The starting design is a 119-residue nanobody that sits against a partly helical, partly strand surface of its target, the ferrous iron transporter FeoA-like domain-containing protein from Corynebacterium. Every structure and outcome here is computed, not measured.

Target sequence: MLSLFSIPVGHSCVLQHVGEEFLSRPMRQRMAELGLRAGTHIAICQKTAGGGRVLRIGNTRYAVDKDTSKQLMVAAGEN

Starting nanobody: QVQLQESGGGLVQAGGSLRLSCAASGSTFSDLIMGWYRQAPGKLRELVAAISTGGRTDYADSVKGRFTISRDNAKNTVYLQMNSLKAEDTAVYYCNAQEMTAITIRSYWGQGTQVTVSS

Co-folded model of the target and the binder:
Amino acid sequence: MLSLFSIPVGHSCVLQHVGEEFLSRPMRQRMAELGLRAGTHIAICQKTAGGGRVLRIGNTRYAVDKDTSKQLMVAAGEN
Amino acid sequence: QVQLQESGGGLVQAGGSLRLSCAASGSTFSDLIMGWYRQAPGKLRELVAAISTGGRTDYADSVKGRFTISRDNAKNTVYLQMNSLKAEDTAVYYCNAQEMTAITIRSYWGQGTQVTVSS
């Protein structure tokens, strides 16, 4: 199982779970409410300064920092 | 950018109490999900307690009933009241802030403060 941090720009993945080591339960619940839950398809749009990523989920883009990107556990998606 | 500074760590006898503080600067504190994590030597960092923007709390099972997290938005400070301390609570305690806006997800960490519980 891979972290989102390891997925190259231009590729997609499917969220399997959110790691509990660095993300609190209130934060994980808020993420799920906003669409970041198991089964969600995520596209990696670009890298940011500091090692973060810009993700696309449906029509929404999120900038996530490096630590958060390492806590999003994914399966390599399509393509 | 959010900067976090812990204080209040130290040496305490088992059964004693200690209160940790974490002062935040550089962002709107009331919009941050705050938490305390700890790491003992040779162990992974683990969540101790978290408090949402609305004041809802969550605790690790190992500290529930003994530790209380609270926040003071006027002072940009989160606290961890630790009662009935045990040797197993010995660790470096880290303050954490988690920010989720409509378009950004970020975490911030303090440098840590040592808590040592002697028997």

Numbering runs sequentially along each chain, not by an antibody scheme. The binder's CDR3 pairs with a target strand, its I103 and I105 making backbone hydrogen bonds along target A63 and D65. Binder Q98 hydrogen bonds to the target loop at F22 and S24, while binder I33, A50, D58 and M100 lie along the helical stretch from target R25 to L34. Framework residues Y37, R45 and W109 gather around target F22. Each variant is compared with the parent sequence, meaning the best design so far.

Q: How does predicted affinity respond to S52D?

A: It holds about steady, so the parent sequence stays. In CDR2, binder S52 only grazes target P26, whereas aspartate rests against it. Proline offers a carboxylate no charged partner, which may be why the closer contact earns nothing.

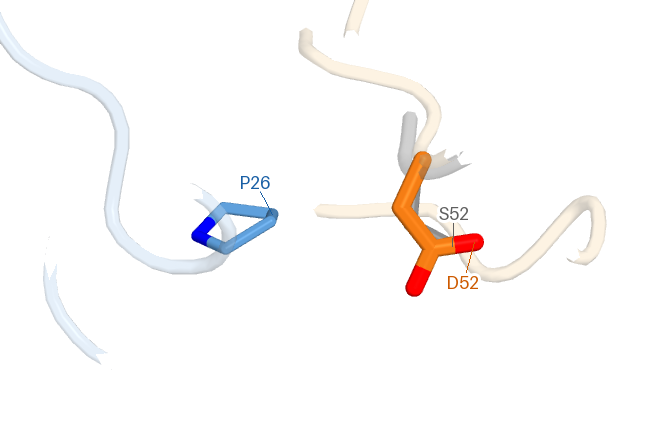
S52D is shown beside target P26, with the old side chain in gray, the new one in orange and the target in blue. These views use one predicted model apiece and draw its polar contacts as dashes; some don't hold up in repeat predictions, and the text doesn't count them.

Q: Is I33K a good idea or a bad idea for binding?

A: A bad idea: predicted binding drops. Binder I33, in CDR1, lies against target P26 and M27, and with lysine the model finds no dependable placement. Putting a charge on this nonpolar patch is the likely cost.

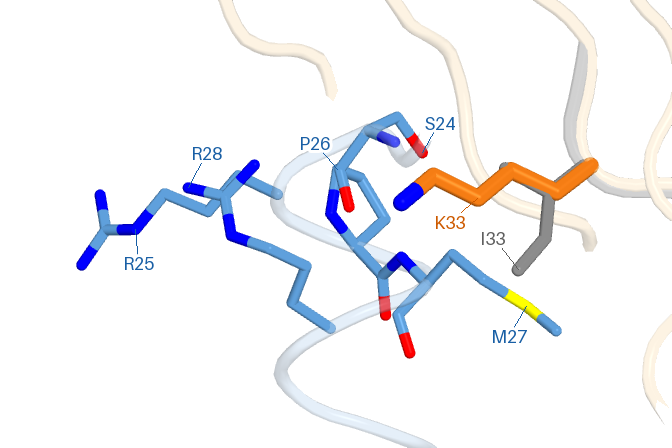
I33K is overlaid on the earlier design's pose, near target S24 through R28.

Q: Would you call A50W a gain or a loss?

A: A predicted loss. The small methyl group of binder A50, in CDR2, touches target P26. The tryptophan variant's pose is uncertain, but so large a ring plausibly lacks room against the helix.

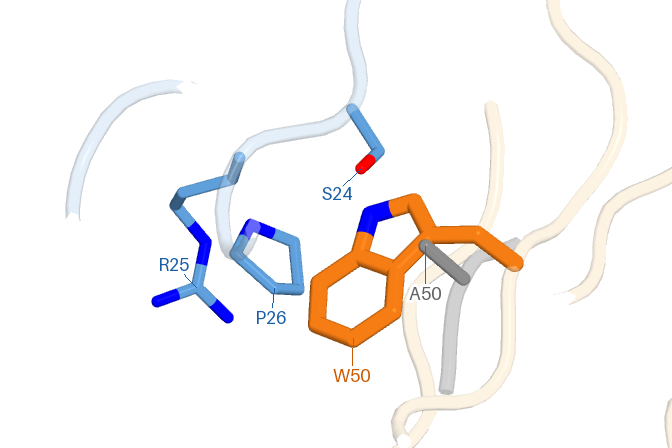
A50W is shown with target S24, R25 and P26.

Q: Is there any binding penalty from A50L?

A: Yes, the model predicts one. Leucine keeps the nonpolar character of the alanine that meets target P26, yet it too gives no reliable pose. That points to size as the trouble, and alanine stays.

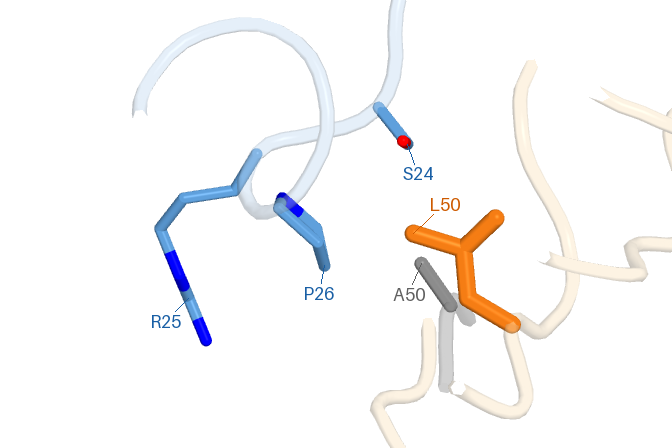
A50L is shown with target S24, R25 and P26.

Q: What does D58L do to predicted affinity?

A: It falls. Binder D58, in CDR2, leans on target R25, and the leucine variant cannot be placed with confidence. An acid beside an arginine may supply a favorable attraction that leucine cannot, although the starting model shows only packing between them.

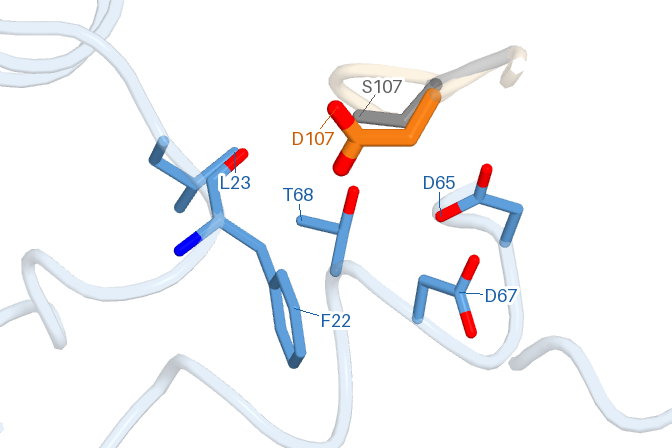
D58L is overlaid on the earlier design's pose, beside target R25 and P26.

Q: And S107D, good idea or bad?

A: Bad, since modelled binding weakens. Binder S107, in CDR3, hydrogen bonds through its backbone to target D65, and with aspartate the pose becomes doubtful. Target D65 and nearby D67 are both acidic, so repulsion is a reasonable inference.

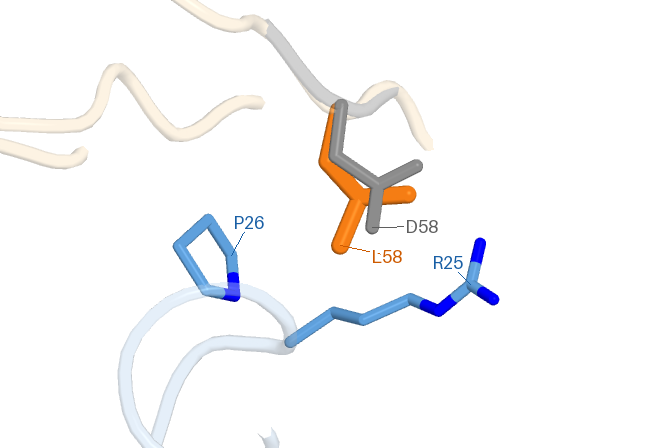
S107D is overlaid on the earlier design's pose, near target F22, D65, D67 and T68.

Q: Is S107N, in your view, a gain or a loss?

A: Seemingly neither; the prediction is a wash. Asparagine keeps the backbone bond to target D65, adds hydrogen bonds to D65 and T68, and touches D67. Elsewhere, binder W109 gains a hydrogen bond to target D67, while binder R106 loses contact with D65. Such polar bonds may only repay the cost of displacing water. The starting design remains the parent sequence.

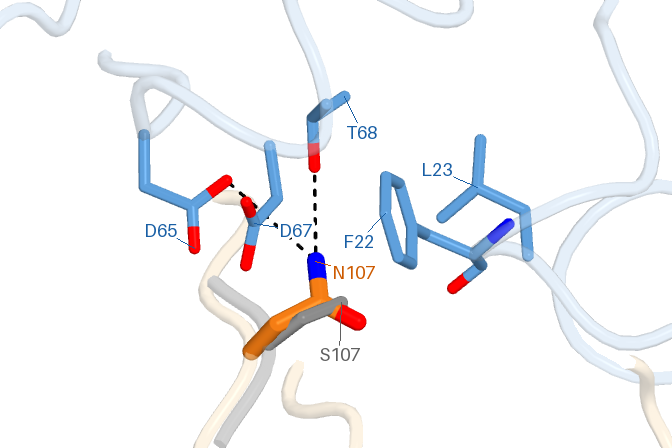
S107N is shown with target F22, L23, D65, D67 and T68.

Q: Does Q98F carry a binding penalty?

A: None; it brings a large predicted bonus. In CDR3, binder Q98 hydrogen bonds to target F22 and S24 and touches L23 and M27. Phenylalanine gives up those bonds and settles against target M27 and M31. Flexible, nonpolar methionines fit well around aromatic rings, which probably explains the gain.

The neighbors adjust too. Binder D58 gains a hydrogen bond to the backbone of target R25 and a contact with P26, and binder W109 bonds to target D67. Binder Y37, A50 and M100 lose their holds on target S24, P26 and M27, respectively. Q98F enters the parent sequence.

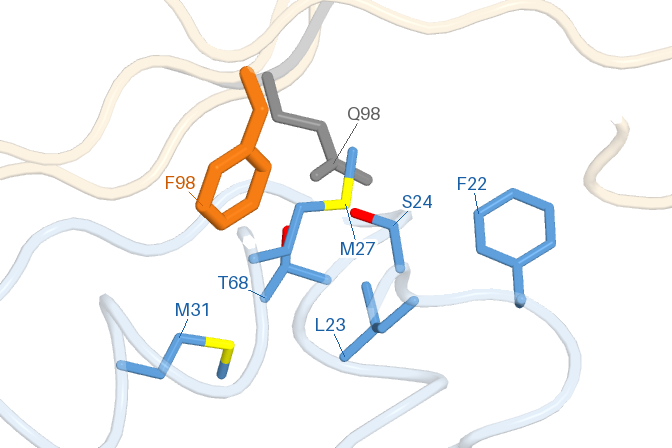
Q98F is shown with target F22, L23, S24, M27, M31 and T68.

Q: What happens to predicted affinity with A50Y?

A: It falls sharply. Binder A50 now only brushes target S24, and tyrosine leaves the model without a trustworthy pose. Tryptophan, leucine and tyrosine all fare worse than alanine, suggesting that this position needs to stay small even when it makes little contact.

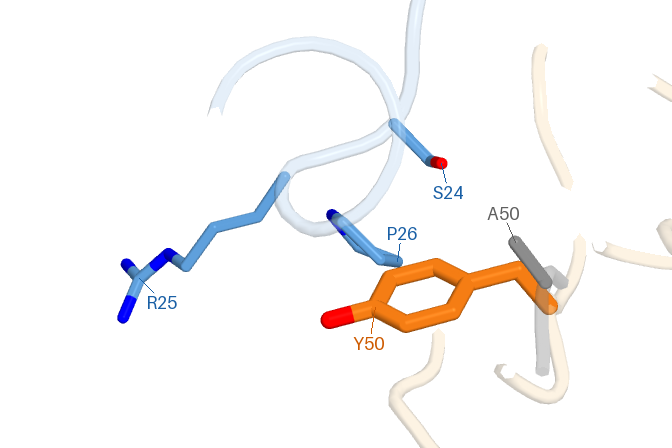
A50Y is shown with target S24, R25 and P26.

Q: Is M100V a good or a bad idea?

A: A good one: computed affinity rises. Binder M100, in CDR3, contacts target R30, M31 and L34, and valine keeps R30 and L34. Binder I105 now reaches target L34 as well, while binder D58 slips off target P26. The shorter, stiffer side chain may let CDR3 fit more snugly. M100V joins Q98F in the parent sequence.

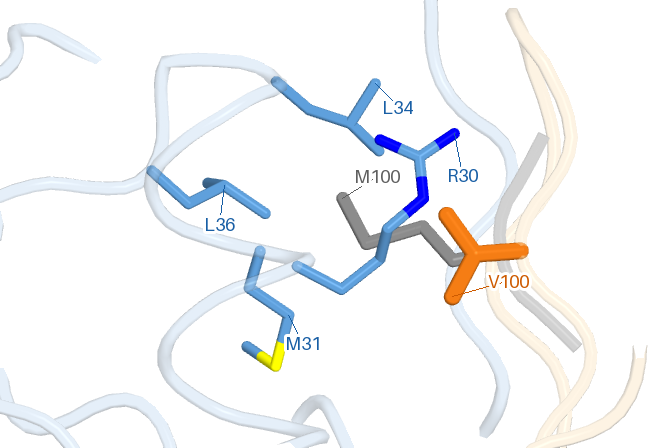
M100V is shown with target R30, M31, L34 and L36.

Q: Would you expect a gain or a loss from S107Y?

A: The model gives a large loss. Tyrosine keeps serine's backbone bond to target D65 and spreads over target F22, D65, D67 and T68. Binder D58 regains target P26, but binder I105 loses target L34. The ring may cover acidic groups that prefer water, or nudge CDR3 out of place. More contact need not mean a better design.

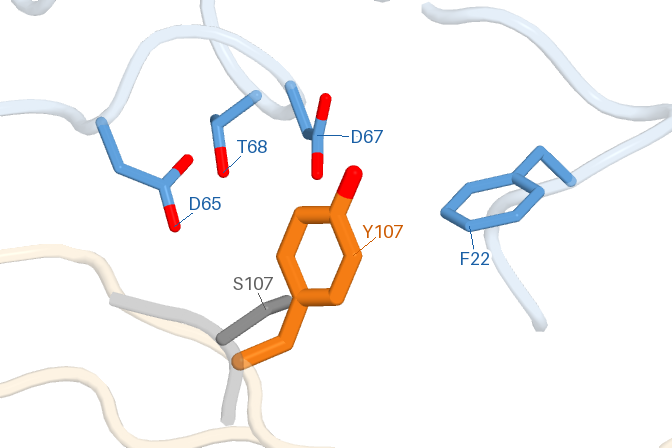
S107Y is shown with target F22, D65, D67 and T68.

Q: Any binding penalty from A102R?

A: None is predicted, and no bonus either. Alanine and arginine at this CDR3 position both merely skim target Y62, so the side chain probably has little to engage. The parent sequence is unchanged.

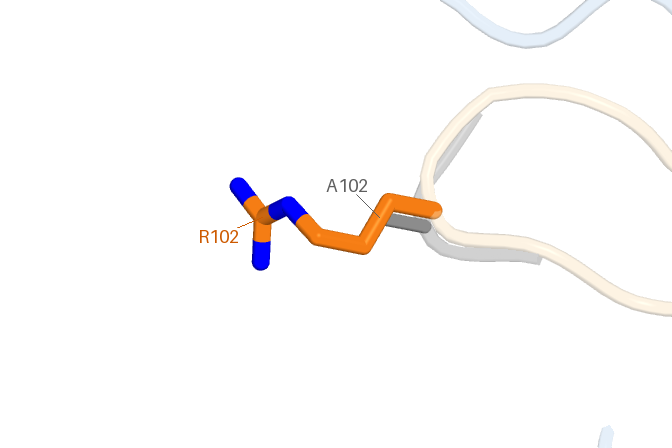
A102R is shown with no target residue close enough to draw.

Q: How does predicted affinity move with T28I/A102R/S107N?

A: It rises. Binder position 28, in CDR1, makes no lasting target contact before or after, and position 102 still only skims target Y62. Binder N107 keeps the backbone bond to target D65, adds hydrogen bonds to D65 and T68, and touches D67. Binder D58 also recovers target P26.

It is tempting to credit asparagine, but S107N alone is neutral on the starting design, A102R alone is neutral on this parent, and T28I is never tested alone. No single change can claim the gain, and all three are carried forward.

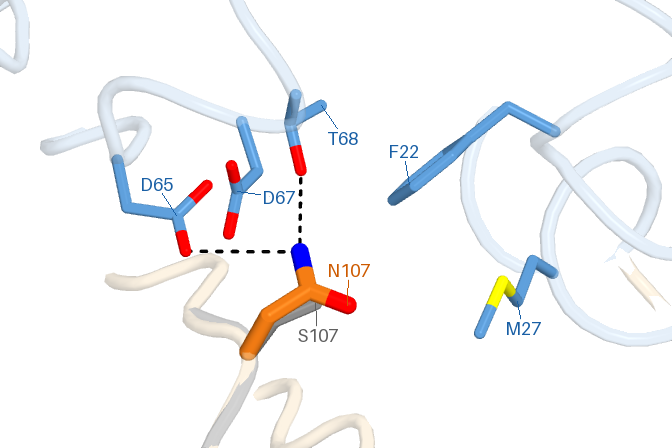
S107N is shown with target F22, M27, D65, D67 and T68.

Q: What about I105W, good idea or bad?

A: Bad, as predicted binding drops. Binder I105, in CDR3, nestles against target L34, V64 and T68. Tryptophan preserves the backbone bonds to target A63 and D65 and the contacts with L34 and V64, but trades T68 for M31, L36 and Y62. The contacts alone do not explain the drop; perhaps the ring is too bulky to fit comfortably.

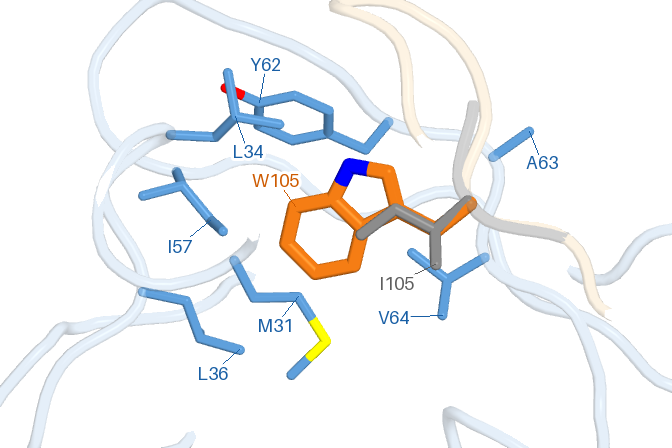
I105W is shown with target M31, L34, L36, Y62 and V64.

Q: Does I105S count as a gain or a loss?

A: A loss, by the prediction. Serine keeps the backbone pairing, and binder T104 adds a hydrogen bond to the backbone of target A63, but the packing against target L34, V64 and T68 disappears. Taken with tryptophan, this suggests a site suited to a medium-sized nonpolar side chain. Isoleucine stays.

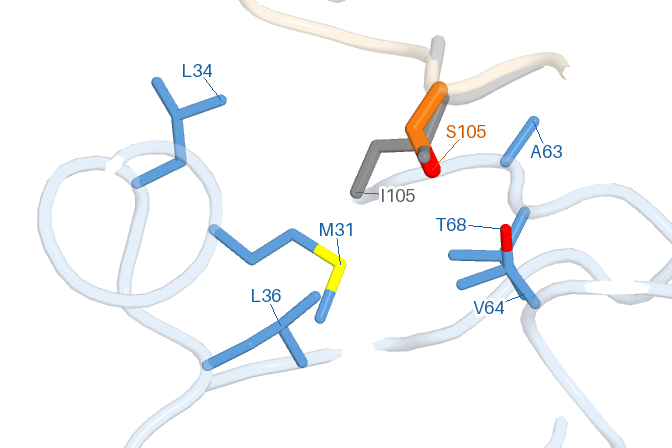
I105S is shown with target M31, L34, A63, V64 and T68.

Q: Is there a penalty for I103F?

A: The model shows neither penalty nor bonus. Both residues at this CDR3 position bond backbone to backbone with target A63, which likely makes the side chain secondary. The parent sequence keeps isoleucine.

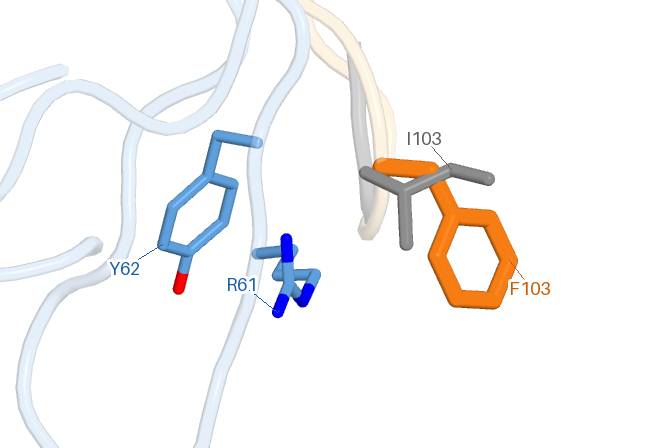
I103F is shown with target R61 and Y62.

Q: What does R102N do to predicted affinity?

A: It stays about level. Binder R102 grazes target Y62, and asparagine makes only glancing contact with target T60, R61 and Y62. Alanine, arginine and asparagine seem about equally acceptable at this edge of the interface, and arginine is retained.

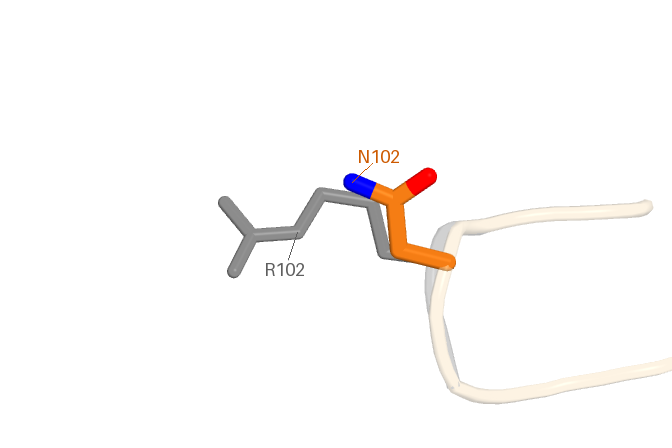
R102N is shown with no target residue near enough to draw.

The best design overall is T28I/Q98F/M100V/A102R/S107N. It is predicted to bind far better than the start, with a confidently modelled interface.

Final sequence: QVQLQESGGGLVQAGGSLRLSCAASGSIFSDLIMGWYRQAPGKLRELVAAISTGGRTDYADSVKGRFTISRDNAKNTVYLQMNSLKAEDTAVYYCNAFEVTRITIRNYWGQGTQVTVSS

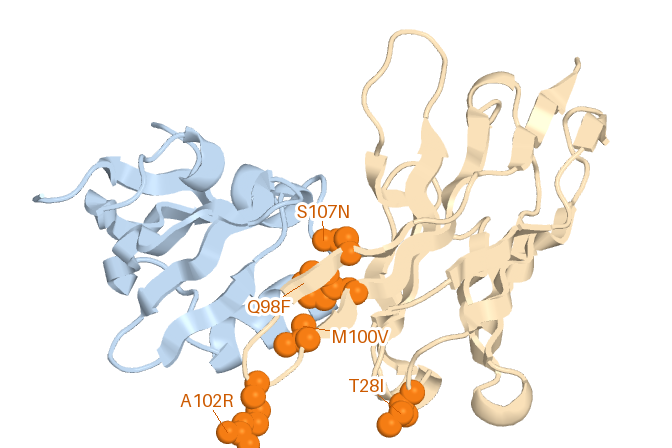
The whole final complex is shown with the target in pale blue, the binder in pale orange and the side chains that differ from the start as orange spheres.

What, then, does this target want? The predictions favor well-sized nonpolar side chains in CDR3: phenylalanine at binder 98 against target M27 and M31, the clearest single gain; compact valine at 100 against target R30 and L34; and isoleucine at 105 against target L34, V64 and T68. Binder 103 and 105 supply backbone pairing along target A63 and D65, while 107 suits a small, neutral, polar residue, serine or asparagine.

Around that core, the favored design keeps binder I33 on target P26 and M27, binder D58 beside target R25, and binder Y37 and W109 on target F22. Binder 102 and 103 tolerate the changes tried. The predictions argue against bulk at binder 50, lysine at 33, leucine in place of the acid at 58, an acid or a large ring at 107, and either a very large or a small polar side chain at 105.